An antibody Fv against a DUF1840 domain-containing protein

The starting design was a 226-residue antibody Fv directed at a DUF1840 domain-containing protein from Rhodocyclaceae. It sat across strands and helices of the target, touching them with loops from both chains. All structures and binding outcomes described here were predicted by computation, and none was measured. Residues are numbered sequentially along each chain, not by an antibody scheme.

Target sequence: MIVKFQSVATADIITFADVARVLLKILGKEPTARGVIVPEDMTEALARLAALCHKEGESAEAAPDSGVGVEAHELVALSQRVQPFIRMFDRAHLAGKPVTWTAAKDFYED

Starting design: VH: QVQLVQSGAEVKKPGASVKVSCKAFGYTFTKHSIHWVRQAPGQGLEWVGWIDPDDGITNYAQKFQGRVTMTRDTSISTAYMELSRLRSDDTAVYYCARMEDLTFNLPIWGQGTMVTVSS VL: DIQMTQSPSSVSASVGDRVTIACRASESILMNLNWYQQRPGKAPQLLIYAASTLHSGVPSRFSGSGSGTDFTLTINSLQPEDFATYYCQQSHSESSTFGGGTKLEIK

Folding the sequences together gives this model.
């Protein structure tokens, strides 16, 4: 299943549901068919995503559990694909615009 | 057990079309993308494209745009690849493979389908 | 498209040798590189993903390294079953590409 992320401030990003689910878990969002990340939440969102990328050449050991439901291998996988989202959220934040997502249906883990 | 079972070998004339099937077993068919990869005799692997079985969205290698169509039938857990306007350099083994959509690798492959295009 | 260049195209080696196969991407793919083994007449098999992570059941004599544009597959203490063709694959973009392959033959 494909999940589309949109903001008026940037081009769209499409990705697979498995990637989007990990991203939304990190952001404290439910993997519903549609949702929004408001500008007020983007400072924290950017900080969480940047933490995945700041380690030289390797993902950190699984960070102390700051949220339930994200495994270390999921963090490593997302860290390889997170840069477009960081750029999207940074531009949306500067413009004071939300980021929304849509999918055909809810995409919870089975 | 997770597996992909492909349709049998095909012999075609230039200008014809071929449709290869890939039936999935042992997992929820709509949860993973299906990739198609071909290999001409004595040559390397060539990515053709992928289909998302849940919504039917596809992505094709530029080389195959306008000649390849990927579809699926979720009621029988089967993906299809159709290649049209066949020419002799389309002679290859065509593989389907299931991607791990989180880590973007291909751990599960079908057995391959030989397609021979000859006059 | 991201181009993947493998070298060498073939290598001859003996059982017990250490073999190194290189793969280079035309632009940075971070760690989004997979390695596959293909024996004659068989479908490819995943060896390594995310540049260095061994797939389940792969012997520890296989290792992967690299990031960005330059990647290496290493086989320590070559075994008879390791004589096959090896492919790298970038999974960084939505449109994946494979390297040209490296055929590993008995010397």
């Amino acid at each position: 299943m494909i999940v589309k992320f949109q903001s008026v401030a940037t081009a769209d990003i499409i990705t697979f549901a498995d990637v989007a689910r990990v991203l939304l878990k990190i952001l404290g969002k439910e993997p519903t068919a549609r949702g929004v990340i408001v500008p007020e939440d983007m400072t924290e969102a950017l900080a969480r995503l940047a933490a995945l990328c700041h380690k030289e050449g390797e993902s950190a050991e699984a960070a102390p559990d700051s949220g339930v439901g994200v495994e270390a291998h999921e963090l490593v996988a997302l860290s390889q694909r997170v840069q477009p989202f960081i750029r999207m959220f940074d531009r949306a934040h500067l413009a004071g615009k939300p980021v929304t997502w849509t999918a055909a249906k809810d995409f919870y883990e089975d | 057990q997770v597996q992909l079972v492909q349709s049998g070998a095909e012999v075609k004339k230039p200008g014809a079309s071929v449709k290869v099937s890939c039936k999935a077993f042992g997992y929820t068919f709509t949860k993973h993308s299906i990739h198609w990869v071909r290999q001409a005799p004595g040559q390397g692997l060539e990515w053709v494209g992928w289909i998302d079985p849940d919504d039917g969205i596809t992505n094709y290698a530029q080389k195959f745009q306008g000649r390849v169509t990927m579809t699926r039938d979720t009621s029988i857990s089967t993906a299809y690849m159709e290649l049209s306007r066949l020419r002799s350099d389309d002679t290859a083994v065509y593989y389907c493979a299931r991607m791990e959509d989180l880590t973007f690798n291909l751990p599960i492959w079908g057995q391959g389908t030989m397609v021979t295009v000859s006059s | 498209d991201i181009q993947m260049t493998q070298s060498p195209s073939s290598v001859s080696a003996s059982v017990g040798d250490r073999v190194t196969i290189a793969c280079r991407a035309s632009e940075s793919i971070l760690m989004n590189l997979n390695w596959y083994q293909q024996r004659p007449g068989k479908a490819p098999q995943l060896l390594i993903y995310a540049a260095s992570t061994l797939h389940s059941g792969v012997p520890s004599r296989f290792s992967g390294s690299g990031s960005g544009t330059d990647f290496t597959l290493t086989i320590n203490s070559l075994q008879p079953e390791d004589f096959a063709t090896y492919y790298c694959q970038q999974s960084h973009s939505e449109s994946s590409t494979f390297g040209g392959g490296t055929k590993l033959e008995i010397k």

The target's Phe16 was surrounded by heavy-chain Ser33, Trp50, Met99, Asp101 and Phe104. The second heavy-chain loop held the target's Met1 and Ile2, while heavy-chain Leu102 lay against the helices. The light chain met the target's Ile14, Gln80 and Arg81. Each round made one or more swaps in the parent, meaning the best design up to that point.

Round 1 combined heavy-chain W50V with light-chain S91A + H92K, and interaction with the target was predicted to be strongly disfavoured. In the parent, Trp50 rested on the target's Ile2 and Phe16, the Ser91 backbone hydrogen-bonded to target Arg81, and His92 only grazed that arginine. The variant could not be placed reliably. Losing the broad tryptophan ring may have mattered, but the three swaps were not separated.

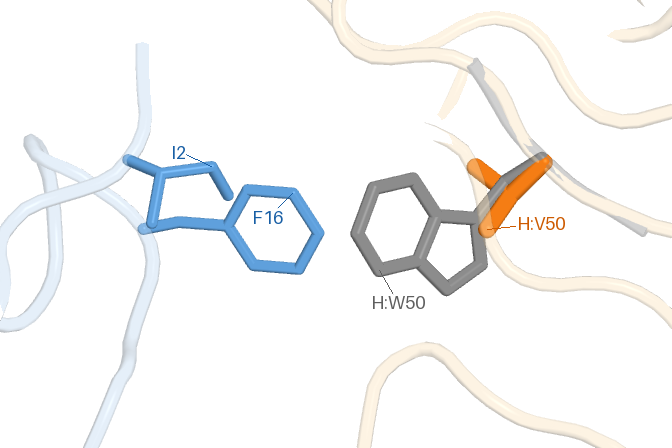
Heavy-chain W50V overlaid on the parent's pose, with the old side chain gray, the new one orange, and target Ile2 and Phe16 blue. The close-ups each come from a single predicted structure, whose polar contacts are dashed; the text goes by what most predictions agree on, which may be fewer bonds.

In round 2, heavy-chain D52F was classed by the prediction as sharply affinity-lowering. Asp52 had hydrogen-bonded to the backbone of target Met1 and touched both Met1 and Ile2. No dependable pose emerged with phenylalanine, which cannot make that bond and may have been too bulky beside the target's chain end.

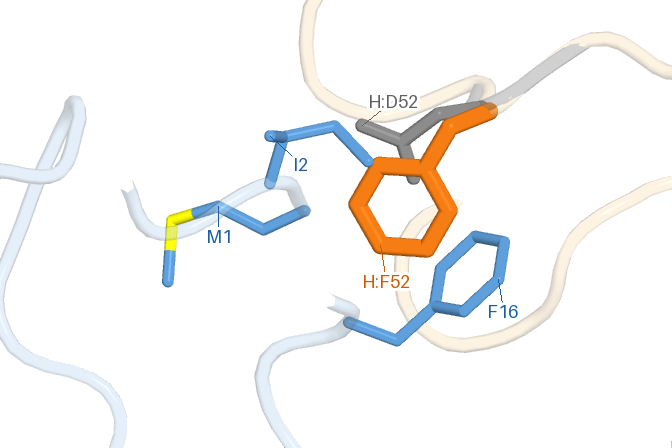
Heavy-chain D52F overlaid on the parent's pose near target Met1, Ile2 and Phe16.

Round 3 brought light-chain E94Y, which seemed to leave predicted affinity higher. Glu94 had leaned on target Ile14, whereas Tyr94 hydrogen-bonded to target Thr15 and lay against Thr15 and Phe16. An uncharged ring probably suited this largely nonpolar strand better than a carboxylate did. The variant became the parent.

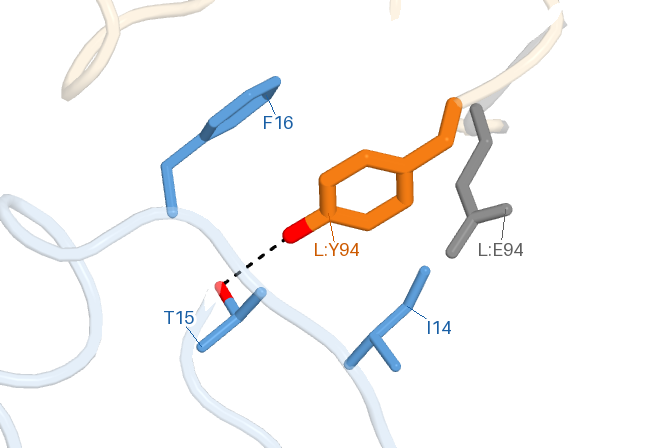
Light-chain E94Y beside target Ile14, Thr15 and Phe16.

The verdict on round 4, heavy-chain I57L + light-chain M31T, was much poorer predicted binding. Ile57 had covered target Ile2, and Met31 had lain along target Gln80 while bonding to it through the backbone. The variant's placement was too uncertain to show which contact suffered.

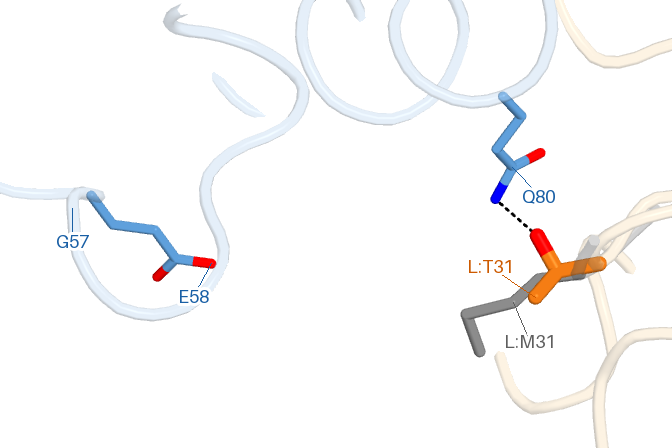
Light-chain M31T with target Gly57, Glu58 and Gln80.

With heavy-chain K31R + E100N + F104Y included in round 5, the binder was expected to outbind the parent. Tyr104 retained the old ring's contacts with target Phe16, Val19 and Arg81, and added hydrogen bonds to Thr15 and the Phe16 backbone. Arg31 kept the salt bridge to target Asp110, though it approached the like charge of target Arg21. Asn100 brushed target Glu74, where Glu100 had made no lasting contact.

Nearby, heavy-chain Thr103 settled onto target Glu74 and Ala77, heavy-chain Leu102 left Ala77, and light-chain Leu30 shifted from target Gln80 to Gln83. The added hydroxyl and the removal of an acid near Glu74 were both plausible contributors, although neither was tested alone. All three swaps were carried forward.

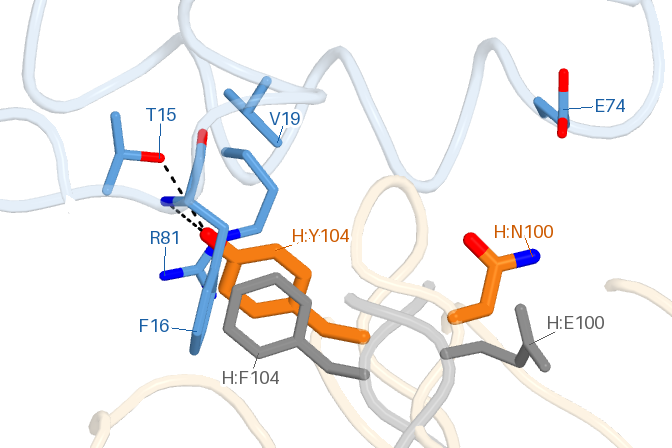
Heavy-chain F104Y + E100N among target Thr15, Phe16, Val19, Glu74 and Arg81.

Against this parent, heavy-chain M99Y in round 6 likely lost heavily on modelled binding. Met99 had pressed against target Phe16, and the variant gave no trustworthy pose. A rigid ring may not have fitted the space that flexible methionine occupied.

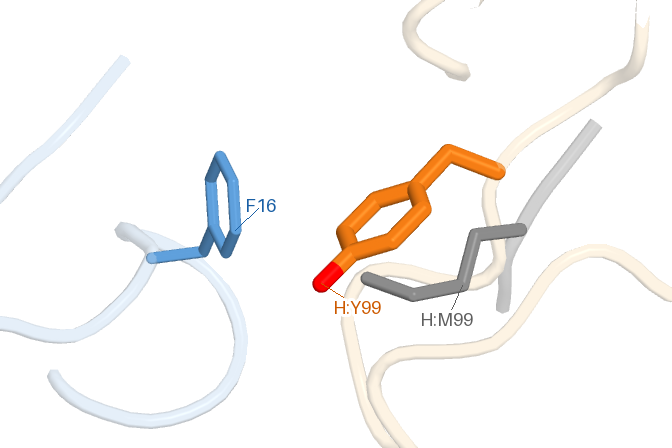
Heavy-chain M99Y next to target Phe16.

Under heavy-chain I57A + light-chain A50V, in round 7, interaction was predicted to be favoured. Val50 touched target Val76 and Ala77, as alanine had, while Ala57 all but gave up the isoleucine's contact with target Ile2. Light-chain Tyr49 lost its hydrogen bond to the backbone of target His73 and its contact with Ala77. Valine may have filled the nonpolar helical patch more fully, but the contacts offered no clear explanation for the gain. This variant became the parent.

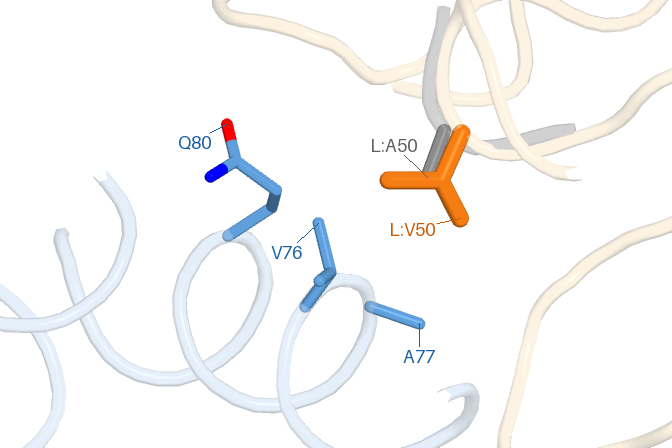
Light-chain A50V facing target Val76, Ala77 and Gln80.

Round 8, heavy-chain S33G + D54E + D55T, was computed to be affinity-lowering. Glu54 preserved the contact with target Met1 and the salt bridge to target Lys105. Gly33, however, lost serine's contact with target Phe16, and Thr55 lost aspartate's hydrogen bond to the backbone of target Ile2. Light-chain Tyr94 also released its bond to target Thr15. New hydrogen bonds from heavy-chain Asp52 to Ile2 and from light-chain Ser91 to target Arg81 apparently did not compensate.

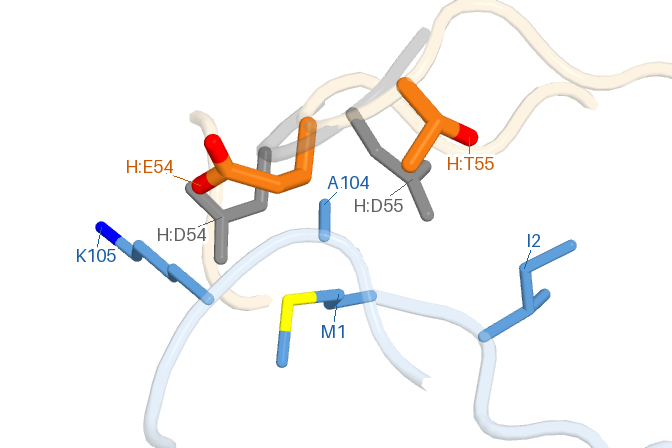
Heavy-chain D54E + D55T near target Met1, Ile2, Ala104 and Lys105.

In round 9, light-chain Y49R appeared to leave predicted affinity far lower. This framework tyrosine only skimmed target His73, whereas arginine hydrogen-bonded to it. Elsewhere, heavy-chain Asp101 came away from target Phe16. These small changes did not account for so large a drop, and the extra hydrogen bond was a poor guide to the outcome.

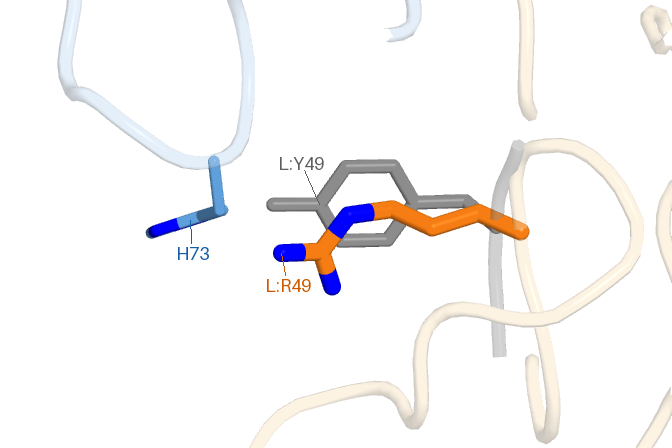
Light-chain Y49R beside target His73.

For round 10, heavy-chain D101G with light-chain L30G + Y94L, the net result was essentially unchanged predicted binding. Gly101 kept only a trace of aspartate's contacts with target Phe16 and Asp18, and Gly30 no longer reached target Gln83. Leu94 lacked tyrosine's hydrogen bonds to target Ile14 and Thr15 but still covered Ile14 and Phe16. Heavy-chain Arg31 lost a salt bridge that it made to target Asp18 in the parent. The tie suggested that nonpolar bulk did much of the work at position 94, though gains and losses could have cancelled. The parent was retained.

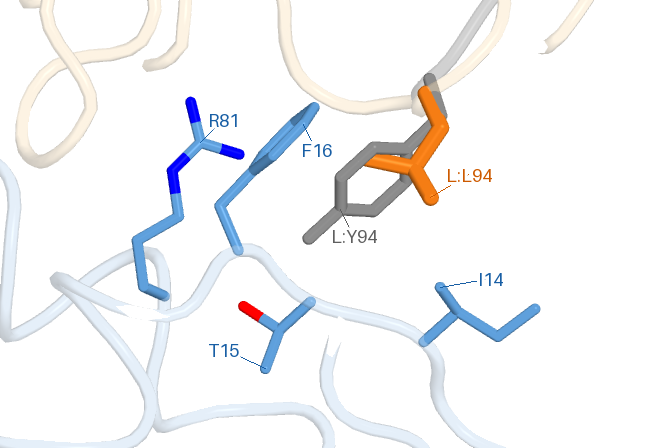
Light-chain Y94L with target Ile14, Thr15, Phe16 and Arg81.

Carrying light-chain S91D in round 11, the binder was expected to underperform the parent. Asp91 kept serine's backbone hydrogen bond to target Arg81 and added a salt bridge to it. Yet heavy-chain Ser33 and Asp101 both left target Phe16, and light-chain Tyr94 lost its bond to target Thr15. The ion pair may not have repaid those losses and the cost of stripping water from a carboxylate.

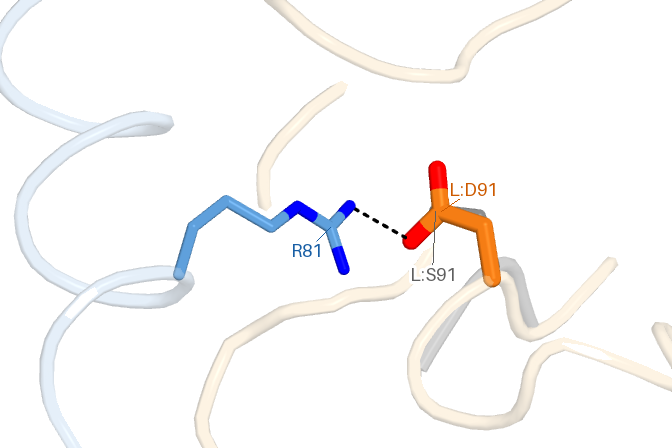
Light-chain S91D next to target Arg81.

In round 12, heavy-chain Y104W + light-chain M31F likely fell far behind the parent in modelled binding. Trp104 still met target Phe16, Val19 and Arg81, and Phe31 kept methionine's contacts with target Gln80. Target Thr15, however, lost its hydrogen bonds to both heavy-chain position 104 and light-chain Tyr94, and heavy-chain Ser33 left Phe16. The larger indole may have disturbed this cluster, but the light-chain swap could also have been responsible.

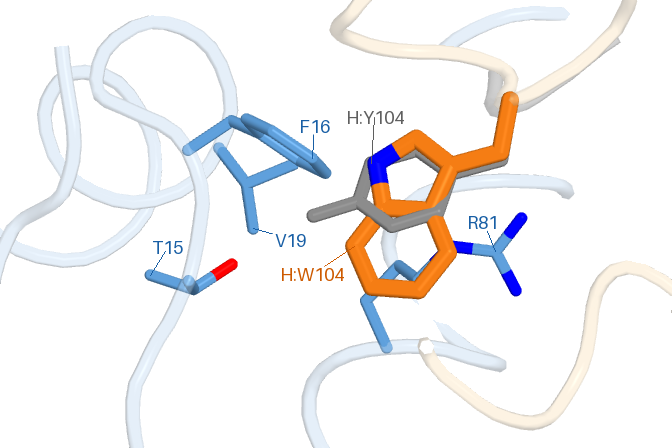
Heavy-chain Y104W among target Thr15, Phe16, Val19 and Arg81.

Round 13 took light-chain M31T alone, and interaction was predicted to be disfavoured. Threonine preserved the backbone bond and close contact with target Gln80 and even added a hydrogen bond, so the contacts did not explain the decline. A long, flexible side chain may simply have fitted along the glutamine better than a short, branched one.

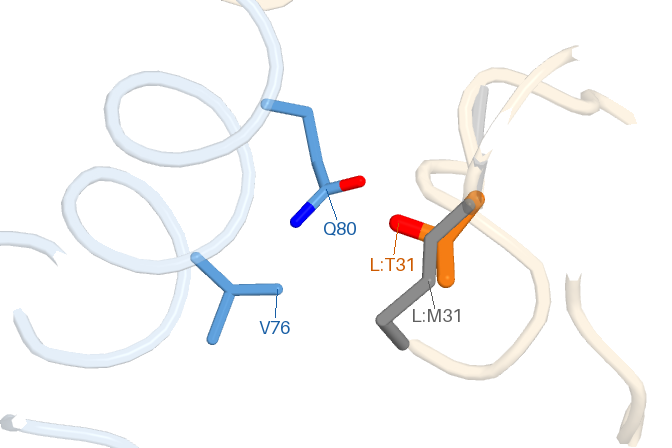
Light-chain M31T near target Val76 and Gln80.

The upshot of round 14, heavy-chain T103S + light-chain L30G, was poorer predicted binding. Thr103 had rested on target Glu74 and Ala77, but serine, lacking the methyl group, scarcely reached Ala77. Gly30 again gave up target Gln83. Since L30G had been part of the tie in round 10, the missing methyl was a reasonable suspect, though it was not isolated.

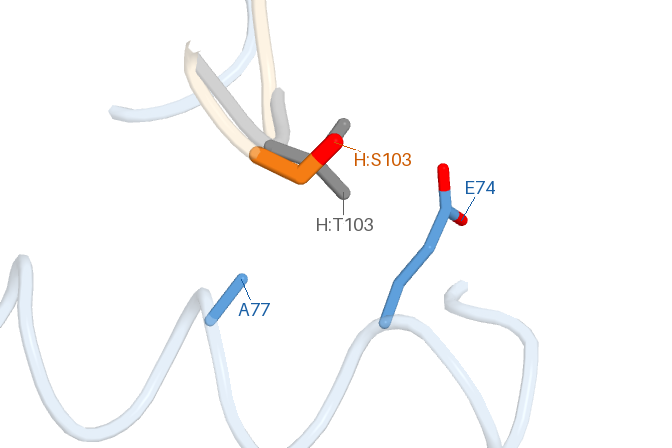
Heavy-chain T103S beside target Glu74 and Ala77.

With light-chain Y94R in round 15, the binder was expected to fall well short of the parent. Arginine touched only target Ile14, losing tyrosine's hydrogen bonds and its contacts with target Thr15 and Phe16. In this it resembled the original glutamate. Side chains of either charge thus ranked below tyrosine, supporting the inference that this site preferred a neutral group able to lie against Phe16.

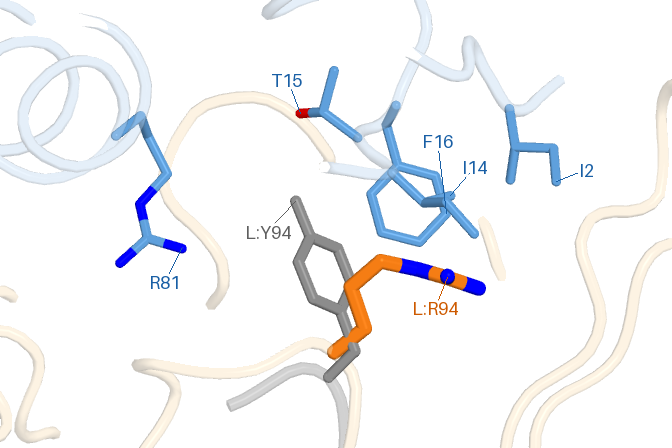
Light-chain Y94R with target Ile2, Ile14, Thr15, Phe16 and Arg81.

Heavy-chain D52E + L102F, in round 16, likely tied with the parent on computed binding. Glu52 kept the hydrogen bond to the backbone of target Met1 and extended to Ile2 and Phe16. Phe102 held leucine's contacts with target Asp18, Val19 and Glu74 and added Val22 and Leu78. Meanwhile heavy-chain Ser33 left Phe16 and heavy-chain Thr103 left Glu74, perhaps offsetting the gains. Neither swap was kept.

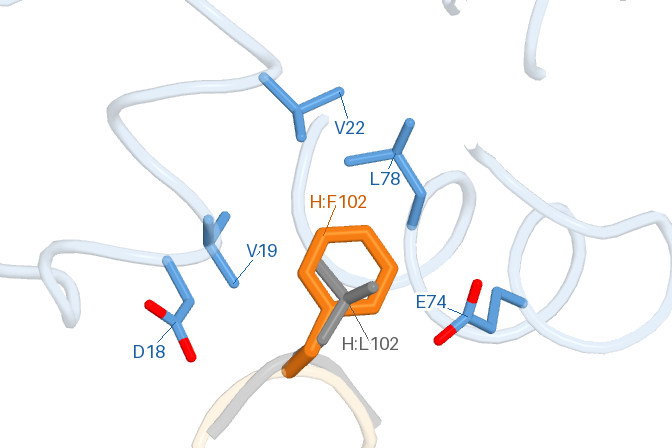
Heavy-chain L102F among target Asp18, Val19, Val22, Glu74 and Leu78.

Under light-chain M31Y + H92E, in round 17, interaction was modelled as strongly disfavoured. Tyr31 maintained the contacts with target Gln80, but Glu92 lost histidine's faint touch on target Arg81, and neighbouring Ser91 lost its backbone bond to that arginine. The bond from light-chain Tyr94 to target Thr15 also went, and heavy-chain Asp101 came close to the like charge of target Asp18. The pair seemed to unsettle the wider interface, with neither swap separable as the cause.

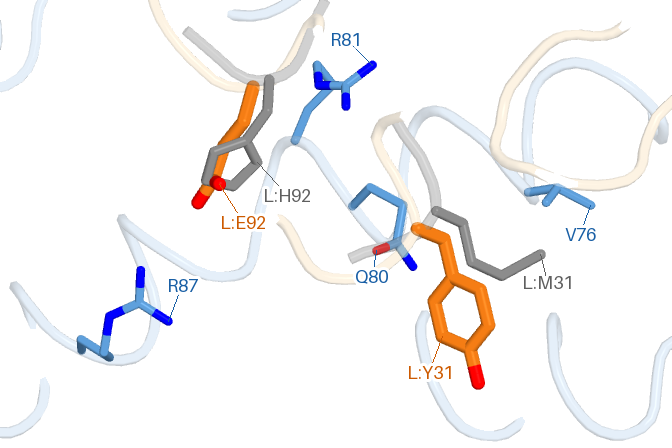
Light-chain M31Y + H92E near target Val76, Gln80, Arg81 and Arg87.

Round 18, heavy-chain R31K + S33G + D54A, was predicted to be severely affinity-lowering. Lys31 kept the salt bridge to target Asp110 but not the one to Asp18. Ala54 still touched target Met1 but could not pair with Lys105. Gly33 and heavy-chain Asp101 lost contact with target Phe16, and light-chain Tyr94 lost its bond to target Thr15. Weaker charge pairing and looser packing probably acted together.

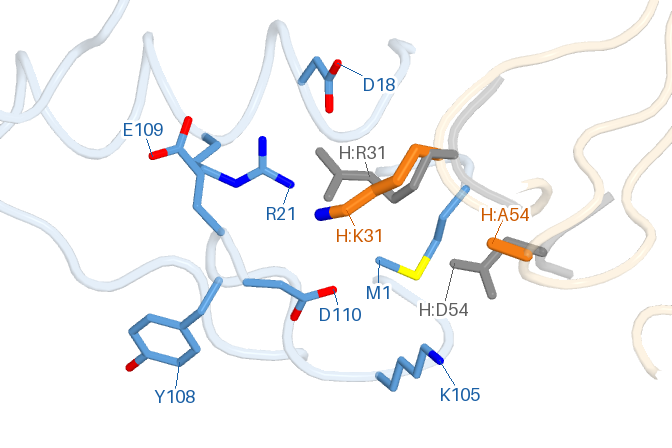
Heavy-chain R31K + D54A with target Met1, Asp18, Arg21, Lys105 and Asp110.

The highest-ranked design of the series was the round 7 variant, whose predicted binding was far better than that of the start and whose interface was modelled with confidence. It carried heavy-chain K31R + I57A + E100N + F104Y and light-chain A50V + E94Y.

Final design: VH: QVQLVQSGAEVKKPGASVKVSCKAFGYTFTRHSIHWVRQAPGQGLEWVGWIDPDDGATNYAQKFQGRVTMTRDTSISTAYMELSRLRSDDTAVYYCARMNDLTYNLPIWGQGTMVTVSS VL: DIQMTQSPSSVSASVGDRVTIACRASESILMNLNWYQQRPGKAPQLLIYVASTLHSGVPSRFSGSGSGTDFTLTINSLQPEDFATYYCQQSHSYSSTFGGGTKLEIK

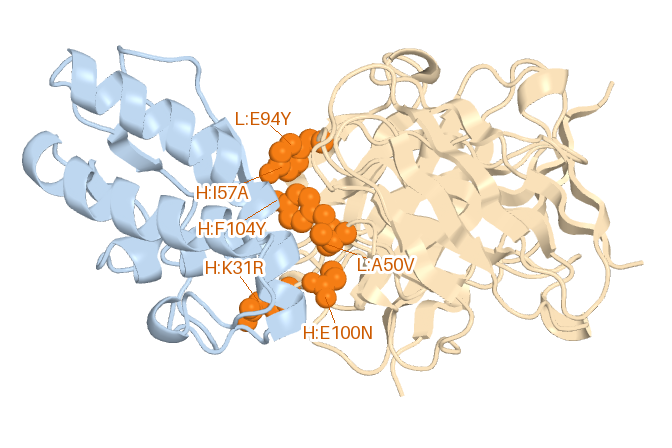
The whole final complex, with the target pale blue, the binder pale orange and the side chains that differ from the start as orange spheres.

The predictions favoured a binder that enclosed the target's Phe16 and offered hydrogen bonds to the adjacent Thr15. Tyrosines at heavy-chain 104 and light-chain 94 did both, supported by heavy-chain Ser33, Trp50 and Met99. Along the target's helices, the preferred design placed nonpolar surface at heavy-chain Leu102 and Thr103 and light-chain Val50, laid light-chain Met31 against Gln80, and bonded to Arg81 through neutral light-chain Asn32 and Ser91. Heavy-chain acids at 52 and 55 held the backbone of the target's first residues, heavy-chain Asp54 paired with target Lys105, and heavy-chain Arg31 paired with target Asp18 and Asp110.

Within combined swaps, the predictions tolerated heavy-chain Glu52, Ala57, Gly101 and Phe102, as well as light-chain Leu94. They disfavoured a charge at light-chain 94, the aromatic rings tried at heavy-chain 52 and 99, and light-chain Arg49, Asp91 or Thr31. Every variant that replaced light-chain Met31 or heavy-chain Ser33 also ranked lower. Overall, they favoured preserving the fit around target Thr15 and Phe16 over adding an isolated hydrogen bond or salt bridge elsewhere.